# Mutations in a nanobody designed against a Nitrospirota DNA methylase

The target was a DNA methylase from a Nitrospirota bacterium, possibly a single domain of it.

Target sequence: MTDAERLLWLKICRKQLKGYQFYRQKIIGNYIADFYCPKAKLIIELDGGQHYSGERKWKDRVRDEYMRSMGIKVLRFSDKEIFRNLRGIIEEIWSYLYL

Starting nanobody (numbered sequentially, like the target): EVQLAESGGGLVEPGGSLRLSCAASGRKFSIINMGWGRQAPGKQRELVATINKYGEKKYVDSVKGRFTISRDNAKNTVYLQMNSLKPEDTAVYYCNAITLDDDFEMSESWGQGTQVTVSS

Here is the predicted structure of the unmutated complex.
């Protein structure tokens, strides 16, 4: 688990409101999600700052389309965003934990 | 720490309309979601409409097409326009807010409620 993943996990693993619990490294179909909240149908993916090839970006698109077909929303953040704007990222994540 | 003040309830005939307002106040904090719940006599309180800070709205099926939630972020105020009211909409309506404190802990706050009565 990267430093960015650890920092985010520390903030989202606590204080589940009305059963909005996150799980790490969740298997969904043939994919492994960094963080997943089943009740919100929300996946959070962290980009470790690696540059991806065009083939890798295509695979990410296929993955995201698969999740969308299951009604699952994917939020993707860079490690830089985690370290520079954790509060804003947490606010965005929690804004999807409603009705 | 957040304080919610509802207004706009009342007595209305079936088919009528009401507009509820809720102002949030208190110390500075992030209000992530606002919404409305209701509690009919003998029933549990239920959320009926929510709106997040980005304007995404959600409704329970029983009010879709009849109720509209809206939000004025500058005034920290949420509104519920209730049209085509039915006797089964009779309830105490509570404003709801989800906040994120300085320690990144979510909490839920409810107002004191405003009575809506739909009766011939």
């Amino acid at each position: 688990m990267t430093d960015a993943e650890r920092l985010l996990w520390l903030k989202i693993c606590r204080k589940q409101l009305k059963g909005y619990q996150f799980y790490r490294q969740k298997i969904i179909g043939n994919y492994i999600a960094d963080f997943y909240c089943p009740k919100a149908k929300l996946i959070i993916e962290l980009d470790g700052g690696q540059h991806y090839s065009g083939e890798r970006k295509w695979k990410d698109r296929v993955r995201d389309e698969y999740m969308r077909s299951m009604g699952i929303k994917v939020l993707r953040f860079s490690d830089k965003e985690i370290f520079r704007n954790l509060r804003g990222i947490i606010e965005e994540i929690w804004s999807y934990l409603y009705l | 720490e957040v304080q919610l003040a509802e207004s706009g309830g009342g007595l209305v005939e079936p088919g009528g309309s009401l507009r509820l307002s809720c102002a949030a106040s208190g110390r500075k904090f992030s209000i992530i979601n606002m919404g409305w719940g209701r509690q009919a006599p003998g029933k549990q309180r239920e959320l009926v409409a929510t709106i997040n800070k980005y304007g995404e709205k959600k409704y329970v099926d029983s009010v879709k097409g009849r109720f509209t939630i809206s939000r004025d972020n500058a005034k920290n105020t949420v509104y519920l326009q209730m049209n085509s009211l039915k006797p089964e909409d009779t309830a105490v309506y509570y404003c709801n807010a989800i906040t994120l404190d300085d320690d990144f802990e979510m909490s839920e706050s409810w107002g004191q409620g405003t009575q809506v009565t739909v009766s011939s």

All structures and outcomes below are model predictions, and none has been checked by experiment.

## CDR3 around target Arg87 and Trp94

The first step applied Leu100Ile + Phe104Leu to the starting nanobody, the initial parent. In CDR3, Leu100 lay against target Arg87, Ile90, Glu91 and Trp94, and Phe104 against target Lys11, Leu86, Arg87 and Ile90. Predicted binding was essentially unchanged, and the parent was kept. Ile100 retained a backbone hydrogen bond to Arg87 but packed only on Glu91, while Leu104 lost Ile90. The reduced packing carried no evident cost.

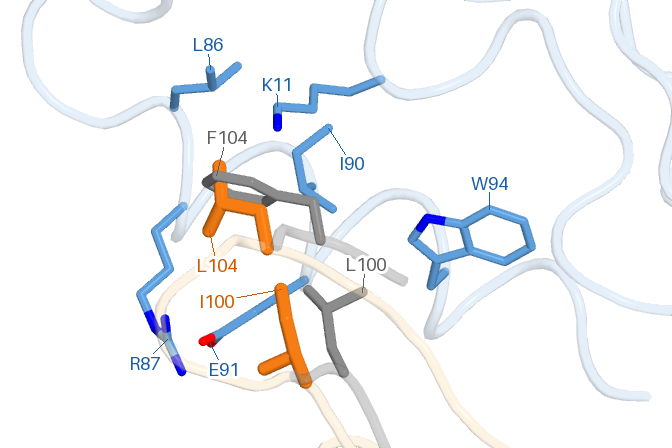
Leu100Ile + Phe104Leu near target Arg87, Ile90 and Trp94, with old side chains in gray, new ones in orange and target residues in blue. Each close-up shows one of several predicted models, with close polar atoms joined by dashes; the text follows the consensus of the predictions, so the two can differ.

The second step tested Phe104Leu + Met106Pro, the CDR3 methionine having touched target Leu17 and Trp94. Predicted binding was improved, and this variant became the parent. Leu104 kept all the phenylalanine's partners, Pro106 added target Gln16, and the backbone of binder Asp103 gained a hydrogen bond to target Lys11. Proline may have stiffened the loop in a useful shape, although neither mutation was tested alone.

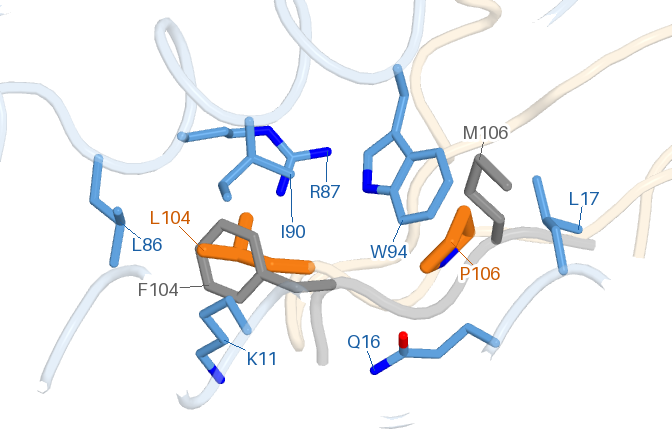
Phe104Leu + Met106Pro among target Lys11, Gln16, Leu17, Ile90 and Trp94.

## The CDR loops around target Glu91 and Ser95

Ile32His + Thr50Ile came next. Ile32 in CDR1 rested on target Glu91, Trp94 and Ser95, and Thr50 in CDR2 on target Tyr98 and Leu99. Computed binding went down, so both mutations were dropped. The nanobody shifted: His32 hydrogen-bonded to Glu91 but left Trp94 and Ser95, Ile50 kept only Leu99, and binder Ser30 lost its hydrogen bonds to target Arg87 and Glu91. A polar ring may be a poor substitute for isoleucine beside tryptophan, though Ile50 could share the blame.

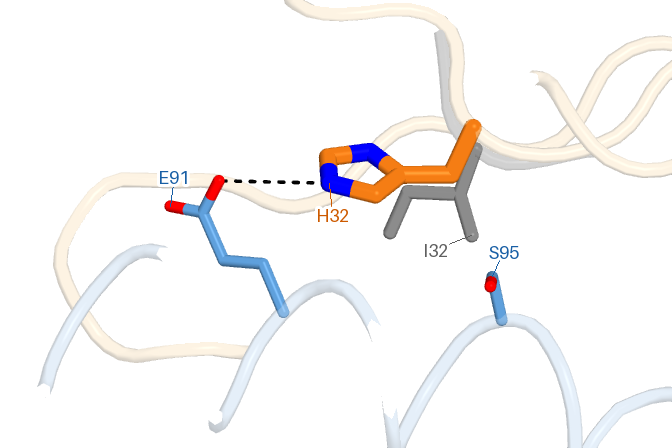
Ile32His beside target Glu91 and Ser95, with the parent overlaid on the new pose.

Step 4 combined Ser30Lys + Pro106Tyr. Ser30 in CDR1 hydrogen-bonded to target Arg87 and Glu91, while Pro106 touched target Gln16, Leu17 and Trp94. Predicted affinity was lower, and the parent stayed. Lys30 formed a salt bridge with Glu91 but lost Arg87, and Tyr106 kept the proline's partners while adding hydrogen bonds to the backbone of Gln16 and Leu17. These favorable-looking contacts did not explain the decline, though placing lysine near the like-charged Arg87 may have contributed.

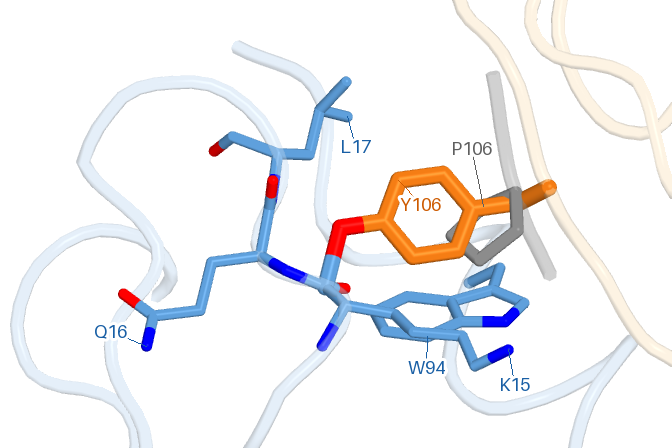
Pro106Tyr beside target Lys15, Gln16, Leu17 and Trp94.

In Tyr54Gln + Glu108Gln, the CDR2 tyrosine had packed on target Glu92 and Ser95, whereas the CDR3 glutamate only grazed target Leu17 and Tyr98. The pair was predicted to be tolerated but was not adopted. Gln54 kept only Glu92, and Gln108 made no lasting contact. Binder Ser30 and Lys53 lost their polar bonds to the target, while binder Asn52 and Lys58 gained hydrogen bonds to target Ser95 and the Tyr96 backbone, respectively. The gains and losses may have offset each other.

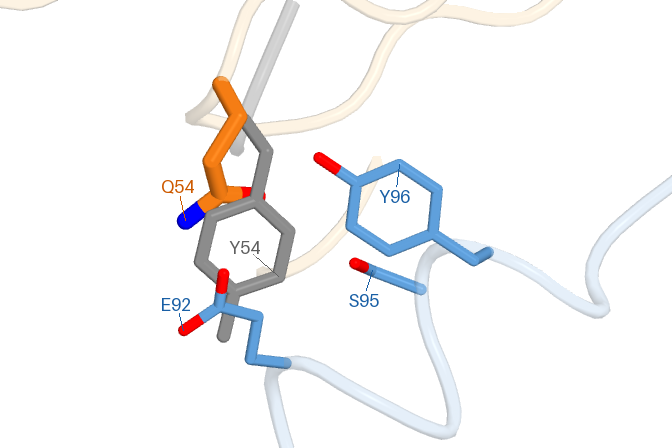
Tyr54Gln near target Glu92, Ser95 and Tyr96, with the parent overlaid on the new pose.

Step 6 changed only the CDR1 residue lying on target Glu91, Trp94 and Ser95, through Ile32Met. Predicted binding was sharply reduced, and the mutation was discarded. No reliable bound arrangement emerged, so there were no new contacts to assess. Because methionine is also hydrophobic, the site probably depended on the compact, branched shape of isoleucine.

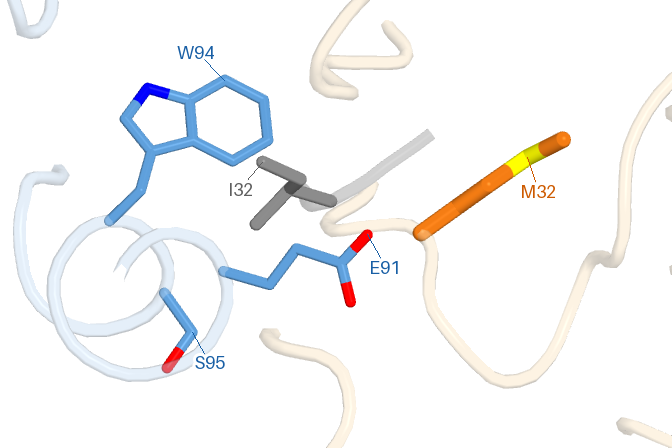
Ile32Met with target Glu91, Trp94 and Ser95.

Ile32Leu + Glu56Pro altered the same isoleucine together with a CDR2 glutamate that packed against and hydrogen-bonded to target Tyr96. The predicted effect was strongly negative, and the parent was retained. Again the nanobody could not be placed with confidence. Leucine branches farther from the backbone than isoleucine, and proline could have distorted CDR2, but this step could not separate the two.

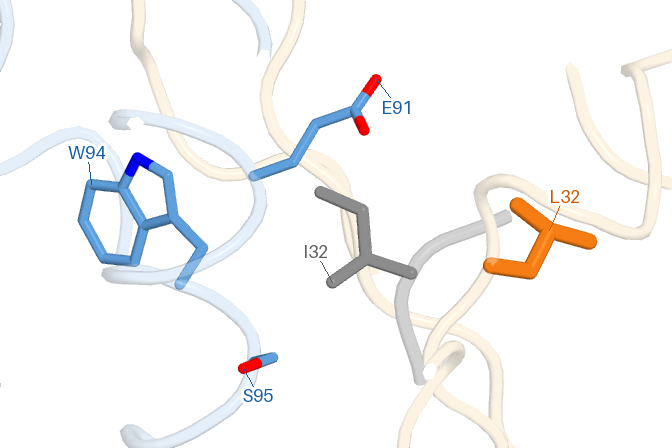
Ile32Leu overlaid on the parent's pose, beside target Glu91, Trp94 and Ser95.

Lys53Arg replaced a CDR2 lysine that formed a salt bridge with target Glu91. Computed binding stayed level, so lysine remained. Arginine preserved the bridge and added packing on Glu91 and target Ser95, while binder Asn33 lost its hydrogen bond to the Ser95 backbone. Either positive side chain appeared to suit the acidic partner.

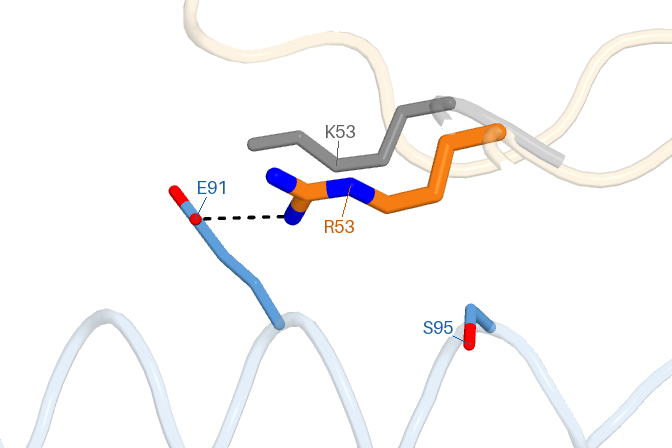
Lys53Arg next to target Glu91 and Ser95.

## CDR3 beside target Leu17 and Tyr98

Step 9 introduced Ile98Leu + Pro106Ser. Binder Ile98 touched target Leu17 and Tyr98, and Pro106 lay against target Gln16, Leu17 and Trp94. Predicted affinity was about the same, and neither mutation was carried forward. Leu98 additionally reached Trp94, while Ser106 hydrogen-bonded to that tryptophan but lost Gln16 and Leu17. Binder Glu105 gained a salt bridge with target Lys11. Proline thus seemed replaceable, at least alongside Leu98.

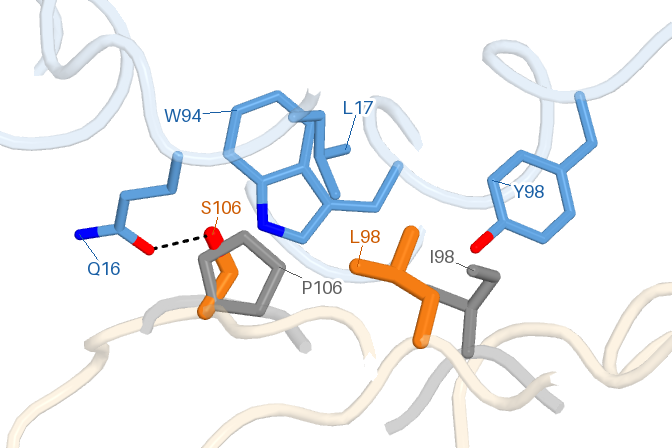
Ile98Leu + Pro106Ser among target Gln16, Leu17, Trp94 and Tyr98.

Ile98Thr put a smaller, polar residue in place of the isoleucine touching target Leu17 and Tyr98. Predicted binding was unchanged, as was the parent. Thr98 had no persistent contact, but binder Asn52 and Lys58 now packed on target Tyr98. The isoleucine's contacts were probably minor or easily compensated.

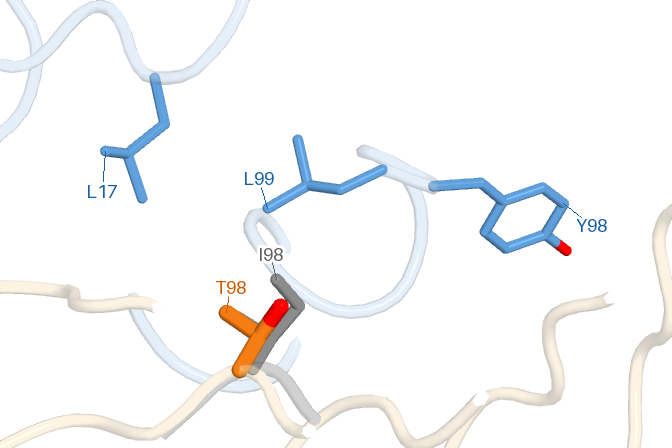
Ile98Thr near target Leu17, Tyr98 and Leu99.

Ile98Val + Asp102Ser shortened that isoleucine and removed a CDR3 charge that only brushed target Arg87. The predicted effect was neutral, and the pair was set aside. Val98 kept target Leu17 but lost Tyr98, and Ser102 remained marginal to Arg87. Neither original side chain appeared essential.

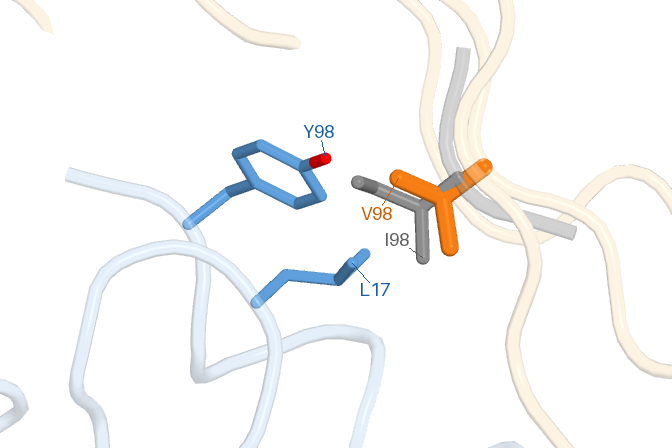
Ile98Val beside target Leu17 and Tyr98.

## Contacts from target Glu91 to Leu99

Lys58Ala trimmed a CDR2 lysine that packed on target Leu99. The mutation was predicted to be advantageous and entered the parent. Alanine kept the Leu99 contact, and binder Asn52 now reached that leucine too. A methyl group probably suited this hydrophobic neighbor better than a long, charged chain, and may have allowed CDR2 to settle closer.

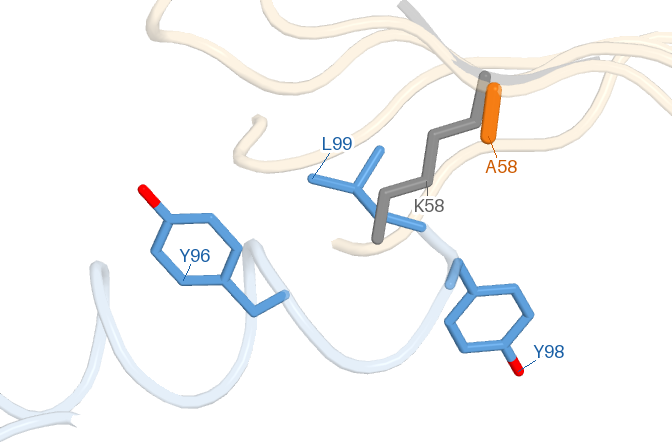
Lys58Ala near target Tyr96, Tyr98 and Leu99.

Glu56Ala + Glu105Asp followed. Glu56 in CDR2 hydrogen-bonded to target Tyr96 and packed on it and Leu99, while Glu105 in CDR3 now formed a salt bridge with target Arg14. Computed binding went up, making this the new parent. Ala56 kept only the packing on Tyr96, and Asp105 made no stable contact. Elsewhere, binder Leu100 gained target Trp94 and the Asp102 backbone bonded to target Arg87, while binder Leu104 and Pro106 lost target Leu86 and Trp94, respectively. CDR3 may have settled more favorably, but neither the contacts nor the paired test identified the cause.

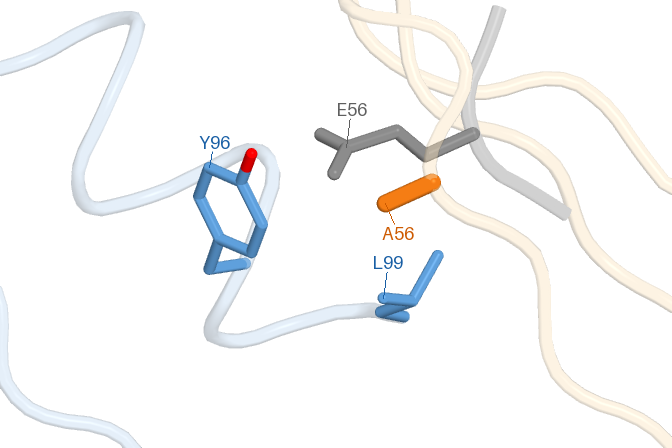
Glu56Ala beside target Tyr96 and Leu99.

Step 14 tested Ile32Leu alone, with the isoleucine still resting on target Glu91, Trp94 and Ser95. Predicted affinity was far lower, and isoleucine was retained. Leu32 held no steady contact with the target. Binder Asn33 lost its hydrogen bonds to the backbone of target Ser95 and Tyr98, and the Leu104 backbone lost its bond to Trp94. New contacts with Ser95 and Tyr98 did not compensate. Since leucine and isoleucine are isomers, the position of the branch probably mattered for seating the nanobody.

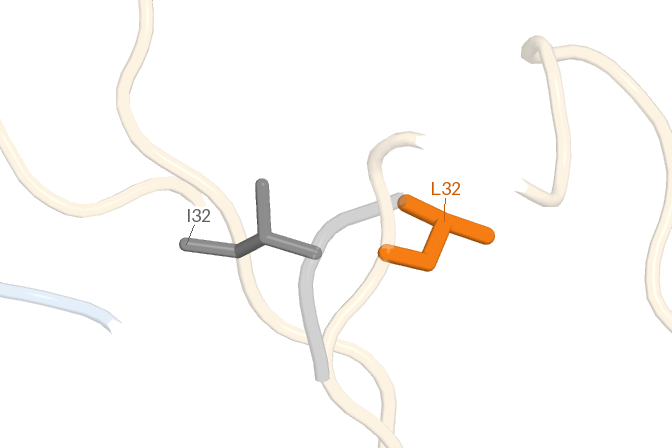
Ile32Leu with the parent overlaid on the new pose, where no target residue lies close enough to be drawn.

## CDR2 and CDR3 near target Leu99 and Leu17

Lys57Ile changed a CDR2 residue that scarcely met target Leu99. Computed binding held steady, and the mutation was not kept. Isoleucine was just as marginal, so its hydrophobic surface presumably had little to bury itself against.

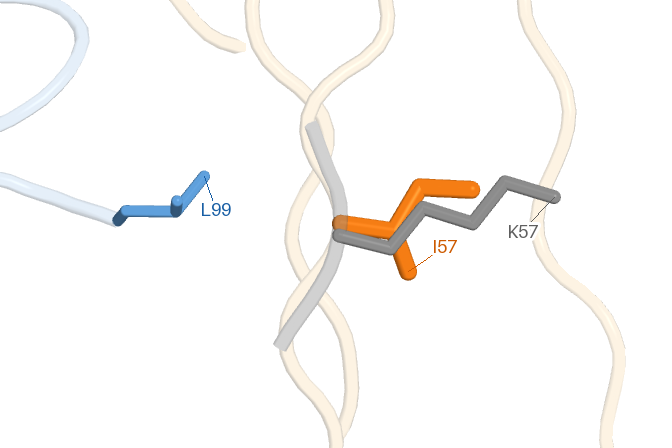
Lys57Ile near target Leu99.

Lys57Ile + Thr99Leu repeated that mutation and also replaced a CDR3 threonine with no regular target contact. The pair was predicted to be tolerated, without displacing the parent. Ile57 still only skimmed the target's Leu99, and the new CDR3 leucine found no partner, suggesting that both lay outside the main contact surface.

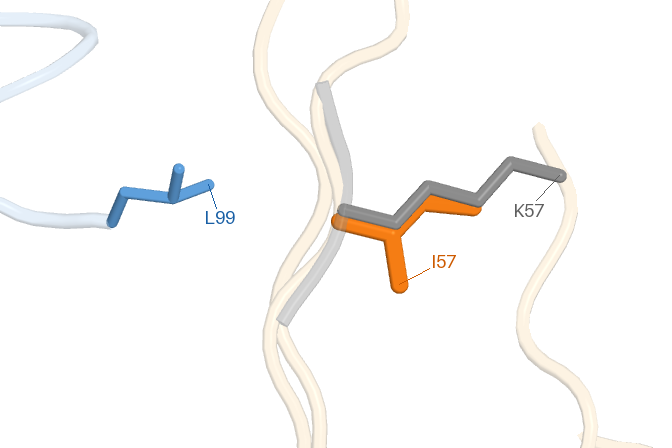
Lys57Ile, from the paired mutation, near target Leu99.

Ser107Tyr enlarged a CDR3 residue in slight contact with target Leu17. Predicted affinity was neither higher nor lower, and serine stayed. The tyrosine also just brushed Leu17, so its ring apparently offered no useful packing.

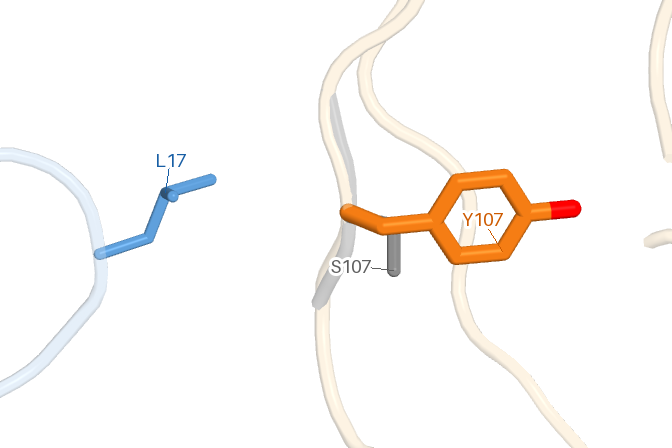
Ser107Tyr near target Leu17.

## The resulting interface

The best design came from step 13 and carried Glu56Ala + Lys58Ala + Phe104Leu + Glu105Asp + Met106Pro. Its predicted binding was greatly improved over the start, although the modelled interface was only moderately confident.

Final nanobody: EVQLAESGGGLVEPGGSLRLSCAASGRKFSIINMGWGRQAPGKQRELVATINKYGAKAYVDSVKGRFTISRDNAKNTVYLQMNSLKPEDTAVYYCNAITLDDDLDPSESWGQGTQVTVSS

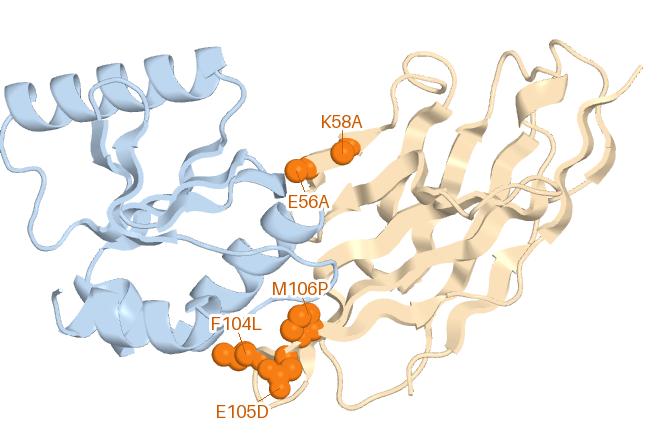
The final complex, with the target in pale blue, the binder in pale orange and side chains that differ from the start as orange spheres.

The predictions favored a binder covering the target helix from Arg87 to Tyr98 and the adjoining Leu99. Binder position 32 was the most demanding one tested, with isoleucine preferred against target Glu91, Trp94 and Ser95. Nearby, binder Asn33 hydrogen-bonded to the target backbone, and either lysine or arginine at position 53 paired with Glu91.

In CDR2, the favored design had small side chains at 56 and 58, facing target Tyr96 and Leu99, with direct support only for Ala58. In CDR3, it placed hydrophobic residues at 100, 104 and 106 against target Trp94, Ile90 and Leu17, respectively. The backbone at 101 and 102 bonded to target Arg87, and binder Glu108 paired with target Lys18.

The models argued most strongly against methionine or leucine at binder position 32, and also against Ile32His + Thr50Ile and Ser30Lys + Pro106Tyr. They gave no reason to add hydrophobic bulk at binder positions 57, 99 or 107, or to assume that an extra hydrogen bond or salt bridge would raise predicted affinity.